# Design review: a three-helix minibinder on a nucleotidyltransferase-domain protein

The most distinctive residue of this site is an isoleucine in a target loop: an oily side chain with charged neighbours on several sides, touched by four separate binder residues in the starting design. The target is a polymerase beta nucleotidyltransferase domain-containing protein from an unclassified member of the Elusimicrobiota, and the binder is a 71-residue minibinder. Structures and outcomes here are all computed; nobody has measured binding, so every ranking is a prediction.

Target sequence: MVKERPAEKDYQEFIECLNKHKVDYMILGAYAVIRHTRIARETKDIDFWIKDNIENAKKTAAAIKEFSGITVDPRELIKKDEIYYIGRVPRRIDIFCNQADLNYDNARKNAVKDKFLDFEVSFISAQDLLKLKRFYKSEENEDTYGKDIKRLENVLEQERER

Starting binder sequence: MPFTSKDADEEIARFVEEVKGRNLTREELKRALDEFAERMQRLAEELSKEERRDFIFPMYDLRGDLLEELE

Computed backbone of the complex, before any changes:
């Protein structure tokens, strides 16, 4: 019987490639929620926000090339309001070049360095993540995003009381 | 006719048989995997117009499996 690996091991291989090629990025979504709240929850993909310029897109394409051998057009990675997705649930990588109307450089200055398994990564700040969750909340994702929002609000309230 | 996962599986199997018969070094295998990834992309574009991203995880998996066997 072939034993399946946890998706996180494959995600950390991708992260190692991103870091080696000096890609400018932050982790968003469920993994950032888990990082800030310390509360486990189900994950269906990993979300990266990359800086929206052609030089960074070329670095990201080089990381994908090292990861897989596949050559992609860097311009496909920085199409506004489009997700460059790789794979499918429950092993899926989503690459975003923009997030609502948040400014990347401002969010990046607030980013938090931590580990994803064995490798250092940058996570979006709890404050910016909360803004994104509120912006993207919909009737379809209310159960998941509502819980994420409440948990992030609690984290930020505790930080202000210190 | 669109390029299907069965066609991809057949090409992968052919590649595996080809490289196993050649006693490649790690660096030679990496080059062969890169060349195979490019060949798969060209075949997909010519036959089924599958997007390049559809091959990223399949080729990542193949690279991991074959390089792990050299250990």
């Amino acid at each position: 019987m072939v034993k399946e690996r946890p998706a996180e091991k494959d995600y950390q291989e991708f992260i190692e490639c991103l870091n080696k090629h000096k890609v400018d990025y932050m982790i968003l979504g469920a993994y950032a929620v888990i990082r800030h709240t310390r509360i486990a929850r189900e994950t269906k993909d990993i979300d990266f926000w990359i800086k929206d310029n052609i030089e960074n897109a070329k670095k990201t394409a080089a990381a994908i090339k090292e990861f897989s051998g596949i050559t992609v057009d860097p311009r496909e990675l920085i199409k506004k309001d489009e997700i460059y997705y790789i794979g499918r649930v429950p092993r899926r990588i989503d690459i975003f070049c923009n997030q609502a109307d948040l400014n990347y450089d401002n969010a990046r200055k607030n980013a938090v360095k931590d580990k994803f398994l064995d490798f250092e990564v940058s996570f979006i700040s709890a404050q910016d993540l909360l803004k994104l969750k509120r912006f993207y909340k919909s009737e379809e994702n209310e159960d998941t995003y509502g819980k994420d929002i409440k948990r992030l609000e609690n984290v930020l309230e505790q930080e202000r009381e210190r | 006719m669109p390029f299907t996962s069965k066609d991809a599986d057949e090409e992968i199997a052919r590649f595996v048989e080809e490289v196993k018969g050649r006693n490649l070094t790690r660096e030679e295998l990496k080059r062969a995997l890169d060349e195979f990834a490019e060949r798969m992309q060209r075949l997909a574009e010519e036959l089924s117009k599958e997007e390049r991203r559809d091959f990223i995880f399949p080729m990542y998996d193949l690279r991991g499996d074959l390089l792990e066997e050299l250990e």

That loop residue is target Ile70. In the starting model, binder residues Gln41, Phe55, Ile56 and Met59 all reach it. Gln41 is on the binder's second helix; the other three are on the third, which supplies most of the interface. Further along helix 3, Phe57 meets target Phe67, Ile86 and Ile93, while Tyr60 hydrogen bonds to target Asp10. The target also shows many lysines and arginines around this oily patch. Each round below changes the parent, meaning the best design so far.

## Round 1: I56K

The swap is I56K, on binder helix 3. It is far inferior to the parent by the score, and the parent stays. Ile56 sits in the middle of the oily patch, against target Ile64, Phe67, Ser68, Ile70 and Ile86. For Lys56 the model offers no dependable placement, so its new contacts can't be read. The likely reason is charge: a lysine is poorly suited to a pocket lined mostly with oily side chains.

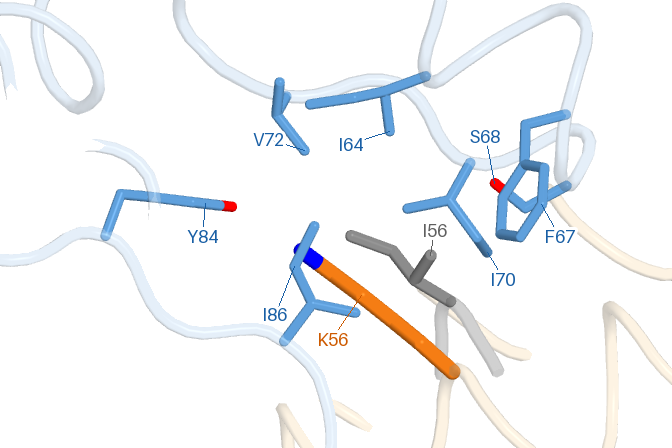
Close-up of I56K laid onto the earlier design's pose, with the old side chain gray, the new one orange and target residues including Ile64, Phe67, Ile70 and Ile86 blue. Only one of the repeated predictions is pictured each time, with dashes for its possible hydrogen bonds; some don't hold up in repeat predictions, and the text doesn't count them.

## Round 2: Q41D, R53S

Two swaps come together, Q41D on binder helix 2 and R53S on helix 3. By the score the pair is superior to the parent, and both are carried forward. Gln41 only rests against target Ile70. Asp41 keeps that contact and adds a salt bridge to target Lys65, plus hydrogen bonds to the side chain and backbone of target Thr71. Arg53 lies along target Tyr84 and Tyr85; Ser53 still touches Tyr84 and hydrogen bonds to the backbone of Tyr85. Binder Lys49 also gains salt bridges to target Glu76 and Glu82, while binder Arg52 loses its hydrogen bond to the Thr71 backbone. An acid facing a lysine plausibly helps, but the round can't divide the credit between the swaps.

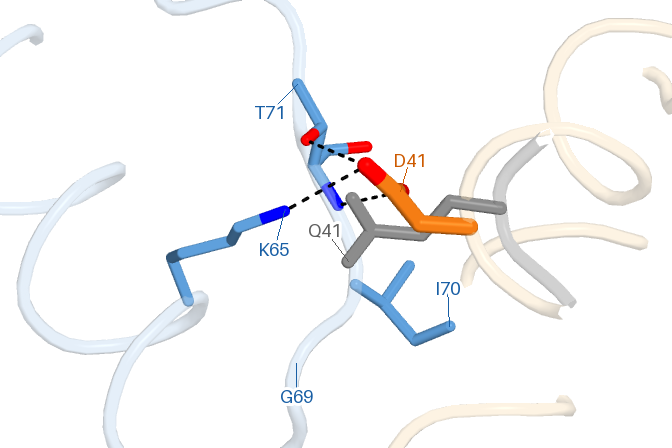
Close-up of Q41D, with the old binder laid onto the new pose, near target Lys65, Gly69, Ile70 and Thr71.

## Round 3: Y60N

Here Y60N changes one residue on binder helix 3. The variant is inferior by the score, so the parent is unchanged. Tyr60 hydrogen bonds to target Asp10 and also lies against target Glu13 and Phe67. Asn60 keeps only the contact with Phe67. Its smaller side chain probably leaves too much of this surface uncovered.

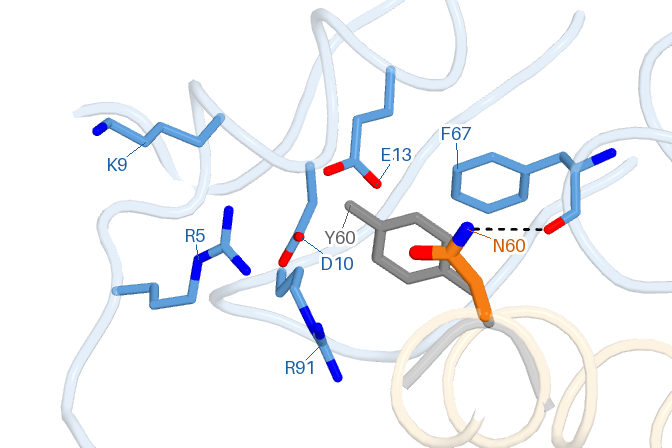
Close-up of Y60N beside target Asp10, Glu13 and Phe67.

## Round 4: R52N, F57I

This round pairs R52N with F57I, both on binder helix 3. Against the parent, the pair is far inferior by the score and is dropped. In the parent, Arg52 lies against target Ile70, and Phe57 fills a patch made by target Phe67, Ile86, Gly87, Arg91 and Ile93. The model places neither replacement reliably. Loss of the aromatic ring may matter, since isoleucine is smaller, but the two swaps are not separated.

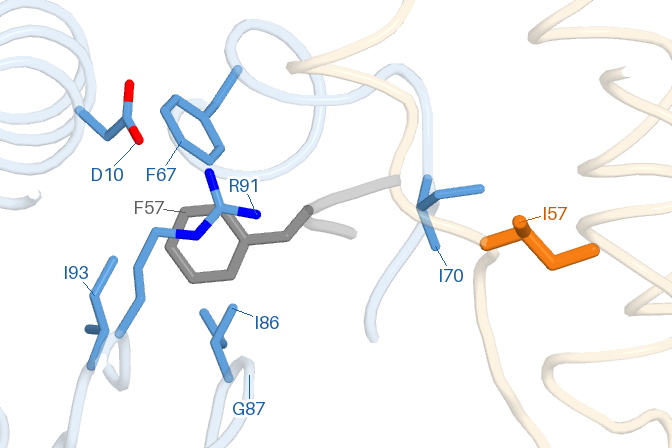
Close-up of F57I laid onto the earlier design's pose, near target Phe67, Ile86, Arg91 and Ile93.

## Round 5: F57L, E68K

F57L and E68K are made together, near the middle and the end of binder helix 3. The result is inferior to the parent by the score, and neither swap is kept. Leu57 holds on to target Phe67, Ile86, Gly87 and Arg91 but loses Ile93. Glu68 merely grazes target Lys3, and Lys68 has no lasting contact at all. Leucine is oily yet smaller than phenylalanine, which could account for the lost reach, though E68K may contribute to the drop.

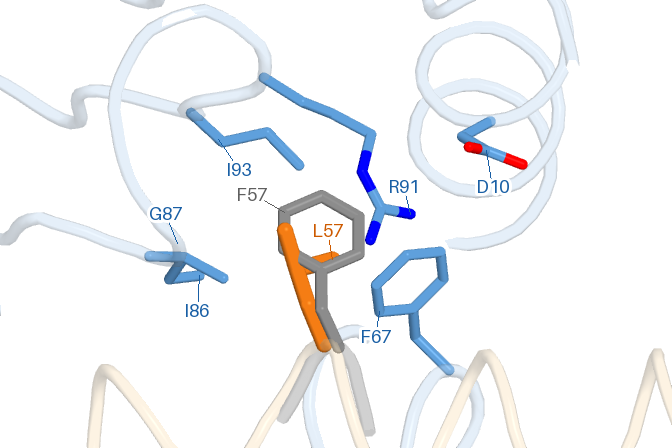
Close-up of F57L near target Phe67, Ile86, Arg91 and Ile93.

## Round 6: D41E, F57L

The swaps are D41E on binder helix 2 and F57L on helix 3. Scored against the parent, this combination is far inferior, and the parent stands. Asp41 holds target Lys65 and Thr71, and Phe57 covers the Phe67 and Ile93 region; in the variant, neither new side chain has a trustworthy position. Glutamate keeps the negative charge, so charge alone does not explain the result. Its extra length may fit poorly beside the loop, but F57L is present too and the blame can't be assigned.

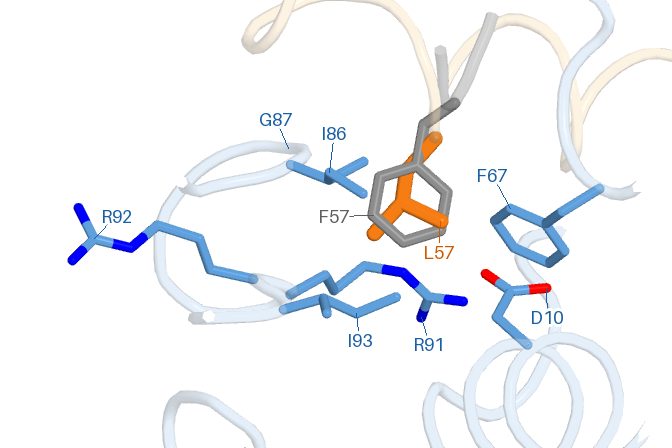
Close-up of F57L, from the variant that also carries D41E, near target Phe67, Ile86, Arg91 and Ile93.

## Round 7: K49W, D54E

K49W and D54E both fall on binder helix 3. Together they are far inferior to the parent by the score and go no further. Lys49 makes salt bridges to target Glu76 and Glu82 and lies against Tyr84; Asp54 pairs with target Arg88. Neither Trp49 nor Glu54 is placed with confidence. Tryptophan is uncharged and cannot replace the lysine's salt bridges, which is a plausible cost, while the share due to D54E is unknown.

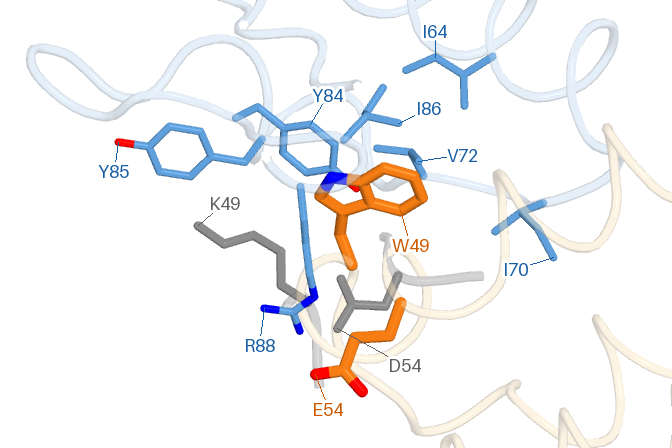
Close-up of K49W and D54E laid onto the earlier design's pose, near target Tyr84, Tyr85 and Arg88.

## Round 8: D41S, E68S

D41S on binder helix 2 is combined with E68S near the end of helix 3. The pair comes out level with the parent by the score, so the parent is retained. Ser41 keeps a hydrogen bond to the backbone of target Thr71 but gives up the salt bridge to Lys65 and the contact with Ile70. Ser68 makes no lasting contact, where Glu68 only brushes target Lys3. Elsewhere, binder Lys49 loses Glu76, Arg52 loses Ile70, Phe57 gains Asp10 and Tyr60 gains Ser68. The contacts don't show why so many losses cost so little.

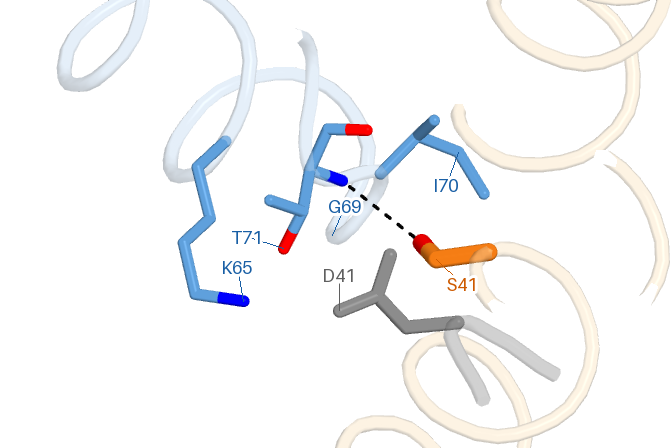
Close-up of D41S near target Lys65, Gly69, Ile70 and Thr71.

## Round 9: D41R

The single swap D41R puts a positive charge on binder helix 2. It is far inferior by the score, and the parent keeps its Asp41. The binder's pose shifts, and Arg41 touches only target Thr71, without the hydrogen bonds or the salt bridge to Lys65. Binder Lys49 and Arg52 also lose contacts, with target Glu82 and Tyr84 and with target Ile70 respectively. Repulsion between an arginine and the nearby Lys65 is a likely cause, and it is consistent with neutral Ser41 being tolerated.

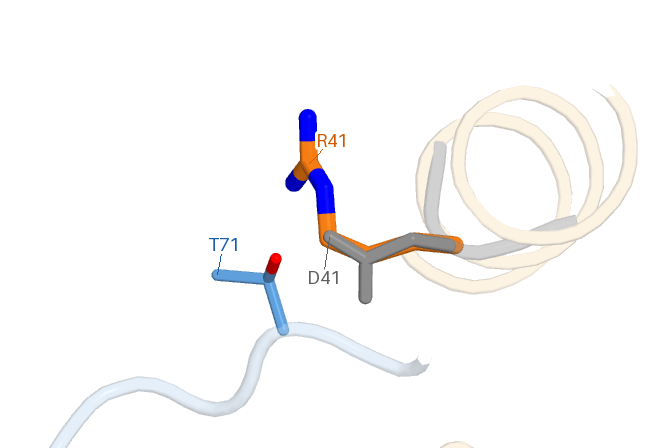
Close-up of D41R, with the old binder laid onto the new pose, near target Thr71.

## Round 10: G64V

G64V adds a side chain on binder helix 3 where glycine has none. The variant is superior to the parent by the score and becomes the new parent, carrying Q41D, R53S and G64V. Gly64 has no lasting contact with the target, whereas Val64 rests against target Arg5. Binder Asp61 and Asp65 now both form salt bridges with that arginine. Since the swap is alone, the gain belongs to it; the added contact and the new salt bridges probably work together.

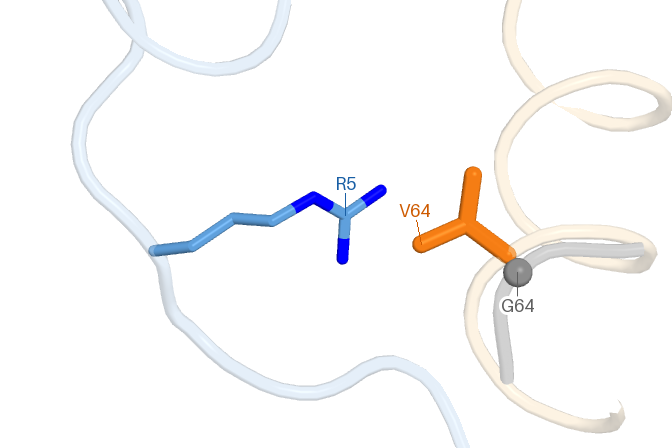
Close-up of G64V beside target Arg5.

## Round 11: Y60H

Y60H returns to the binder position facing target Asp10. By the score it is inferior, and Tyr60 remains in the parent. Locally the histidine looks well placed: it hydrogen bonds to target Asp10, Glu13 and the backbone of Phe67, and keeps every neighbour the tyrosine had. Farther off, binder Asp61 and Asp65 lose their salt bridges to target Arg5. That loss may explain the result, because the contacts at position 60 itself do not.

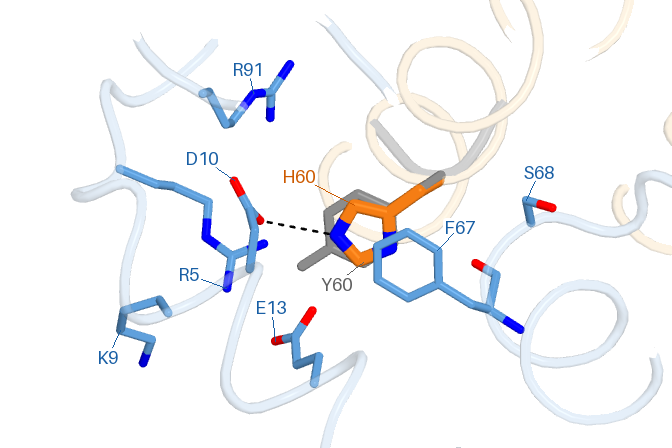
Close-up of Y60H near target Asp10, Glu13, Phe67 and Ser68.

## Round 12: E50D, F57Y

E50D and F57Y are both on binder helix 3. The pair is inferior to the parent by the score and is set aside. Glu50 just grazes target Tyr85, and Asp50 has no steady contact. Tyr57 gains a hydrogen bond to target Asp10 but no longer touches Phe67 or Ile93. A polar hydroxyl is probably a poor match for that oily surface, though the round alone can't exclude a part for E50D.

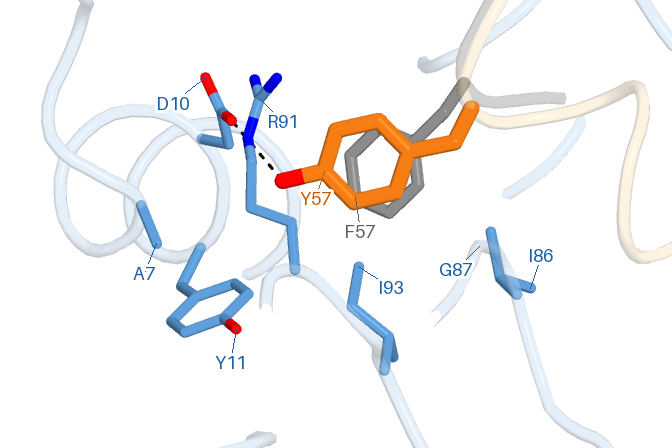
Close-up of F57Y, from the variant that also carries E50D, near target Asp10, Ile86, Arg91 and Ile93.

## Round 13: F57Y, Y60H

This round joins F57Y and Y60H, one helical turn apart on binder helix 3. Their combination is far inferior to the parent by the score, and the parent holds. Tyr57 again trades target Phe67 and Ile93 for a hydrogen bond to Asp10. His60 hydrogen bonds to Asp10, Glu13 and the Phe67 backbone, while binder Asp61 and Asp65 again lose target Arg5. Y60H alone gives a smaller drop, so the two changes plausibly add their costs.

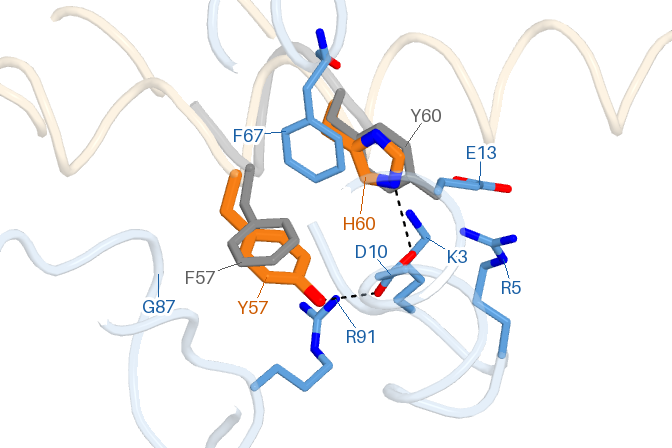
Close-up of F57Y and Y60H near target Arg5, Asp10, Glu13 and Phe67.

## Round 14: F57Y

F57Y now stands alone on binder helix 3. It is inferior by the score, and the parent keeps Phe57. Tyr57 hydrogen bonds to target Asp10 and retains Ile86, Gly87, Arg91 and Ile93, but loses Phe67; binder Ile56 loses Phe67 as well. The added hydrogen bond apparently doesn't repay the weaker oily contact. This also shows that F57Y is enough by itself to lower the ranking.

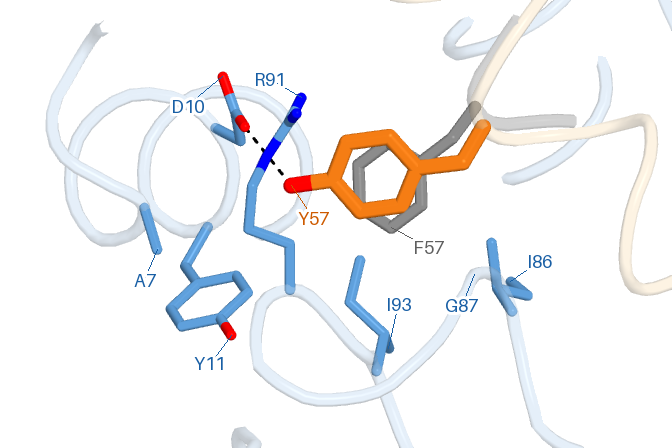
Close-up of F57Y near target Asp10, Ile86, Arg91 and Ile93.

## Round 15: V16I, I56Y

V16I on binder helix 1 comes with I56Y on helix 3. The double variant is inferior to the parent by the score, and both swaps are left behind. Residue 16 has no lasting target contact in either form. Tyr56 keeps target Ile64, Ser68, Ile70 and Ile86 and adds a hydrogen bond to Tyr84, but loses Phe67. Binder Ser53 moves its hydrogen bonding to target Gly87 and leaves Tyr84, and Lys49 no longer lies against Glu76. Tyrosine is bulkier and more polar than isoleucine, which may disturb a snug oily fit, with V16I an unresolved partner.

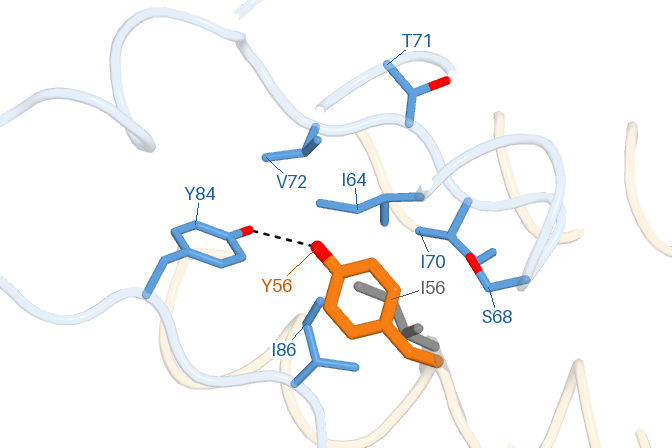
Close-up of I56Y near target Ile64, Ile70, Tyr84 and Ile86.

## Round 16: E68D

E68D shortens an acidic side chain near the end of binder helix 3. The score puts it level with the parent, which stays in place. Glu68 scarcely reaches target Lys9, and Asp68 makes no steady contact, while binder Asp61 gains a salt bridge to target Lys3. A residue this lightly engaged probably has little influence on the predicted interface.

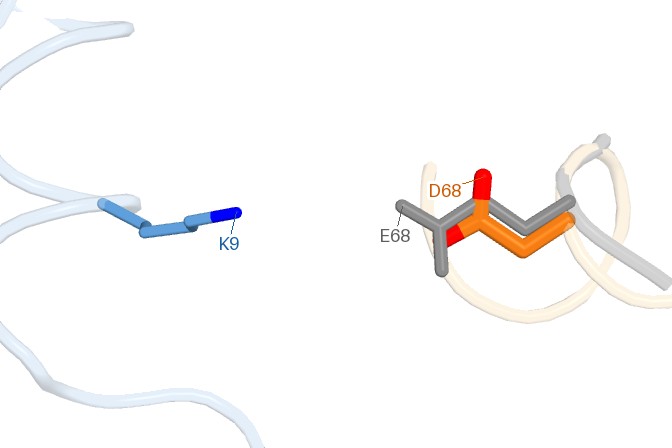
Close-up of E68D near target Lys9.

## Round 17: Y60R

Y60R places a positive charge opposite target Asp10 and Glu13. Compared with the parent it is inferior by the score, and Tyr60 is kept. Arg60 forms a salt bridge with Glu13, hydrogen bonds to the Phe67 backbone and touches Phe67, but loses Asp10. Binder Asp65 also loses its salt bridge to target Arg5. Opposite charges evidently don't guarantee a gain here, perhaps because the aromatic ring is gone.

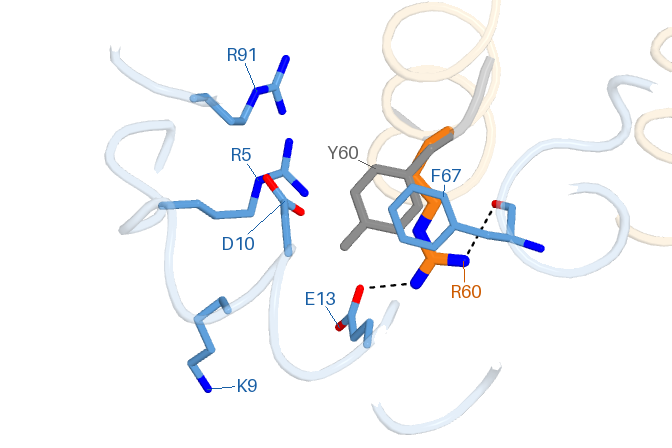
Close-up of Y60R near target Arg5, Asp10, Glu13 and Phe67.

## Round 18: M59L, Y60R

M59L and Y60R change neighbouring residues on binder helix 3. As a pair they are far inferior to the parent by the score, and neither is adopted. Leu59 still touches target Ile70, as Met59 does. Arg60 pairs with target Asp10 and Glu13 but sits near the like-charged Arg5, and binder Asp61 loses its salt bridge to that arginine. Binder Ile56 also loses target Ile64. The drop is larger than with Y60R alone, so M59L seems to add a cost, though its own contact doesn't show why.

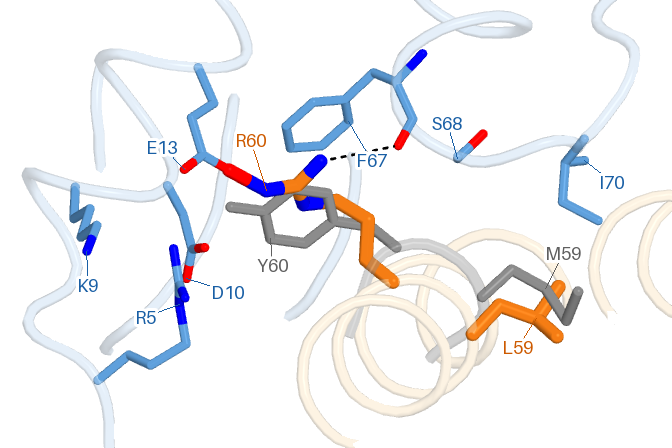
Close-up of Y60R and M59L near target Arg5, Asp10, Glu13 and Ile70.

## The best design

The best design is the parent from Round 10, with Q41D, R53S and G64V. By the score it is far superior to the starting design.

Final binder sequence: MPFTSKDADEEIARFVEEVKGRNLTREELKRALDEFAERMDRLAEELSKEERSDFIFPMYDLRVDLLEELE

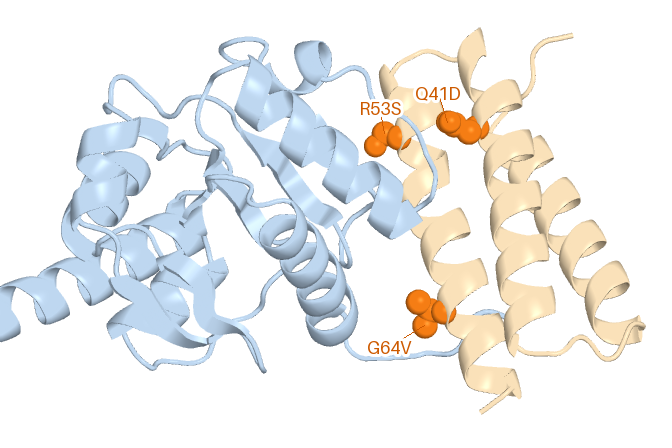
The whole final complex, with the target pale blue, the binder pale orange and the side chains that differ from the start shown as orange spheres.

## What this target wants from a binder

The predictions favor an oily core on binder helix 3 with charges matched around it. Position 56 wants a compact oily side chain such as isoleucine: lysine alone fares far worse, and tyrosine fares worse alongside V16I. Position 57 favors phenylalanine. Tyrosine loses ground even alone, and leucine and isoleucine do so in every pairing tried. Phe55 and Met59 also meet target Ile70; Phe55 is untested, and leucine at 59 looks doubtful.

Position 60 favors tyrosine. Asparagine, histidine and arginine are each inferior alone, so extra polar contacts with target Asp10 or Glu13 are no safe guide.

At the rim, position 41 suits a short side chain. Aspartate is in the best design, serine holds level when paired with E68S, and arginine, facing target Lys65, is best avoided. Glutamate there is unresolved. Valine at 64 is the clearest single gain, with Asp61 and Asp65 pairing with target Arg5. Lys49 and Asp54 are worth keeping for their salt bridges, though they were changed only together. Position 68 tolerates aspartate and offers little to build on.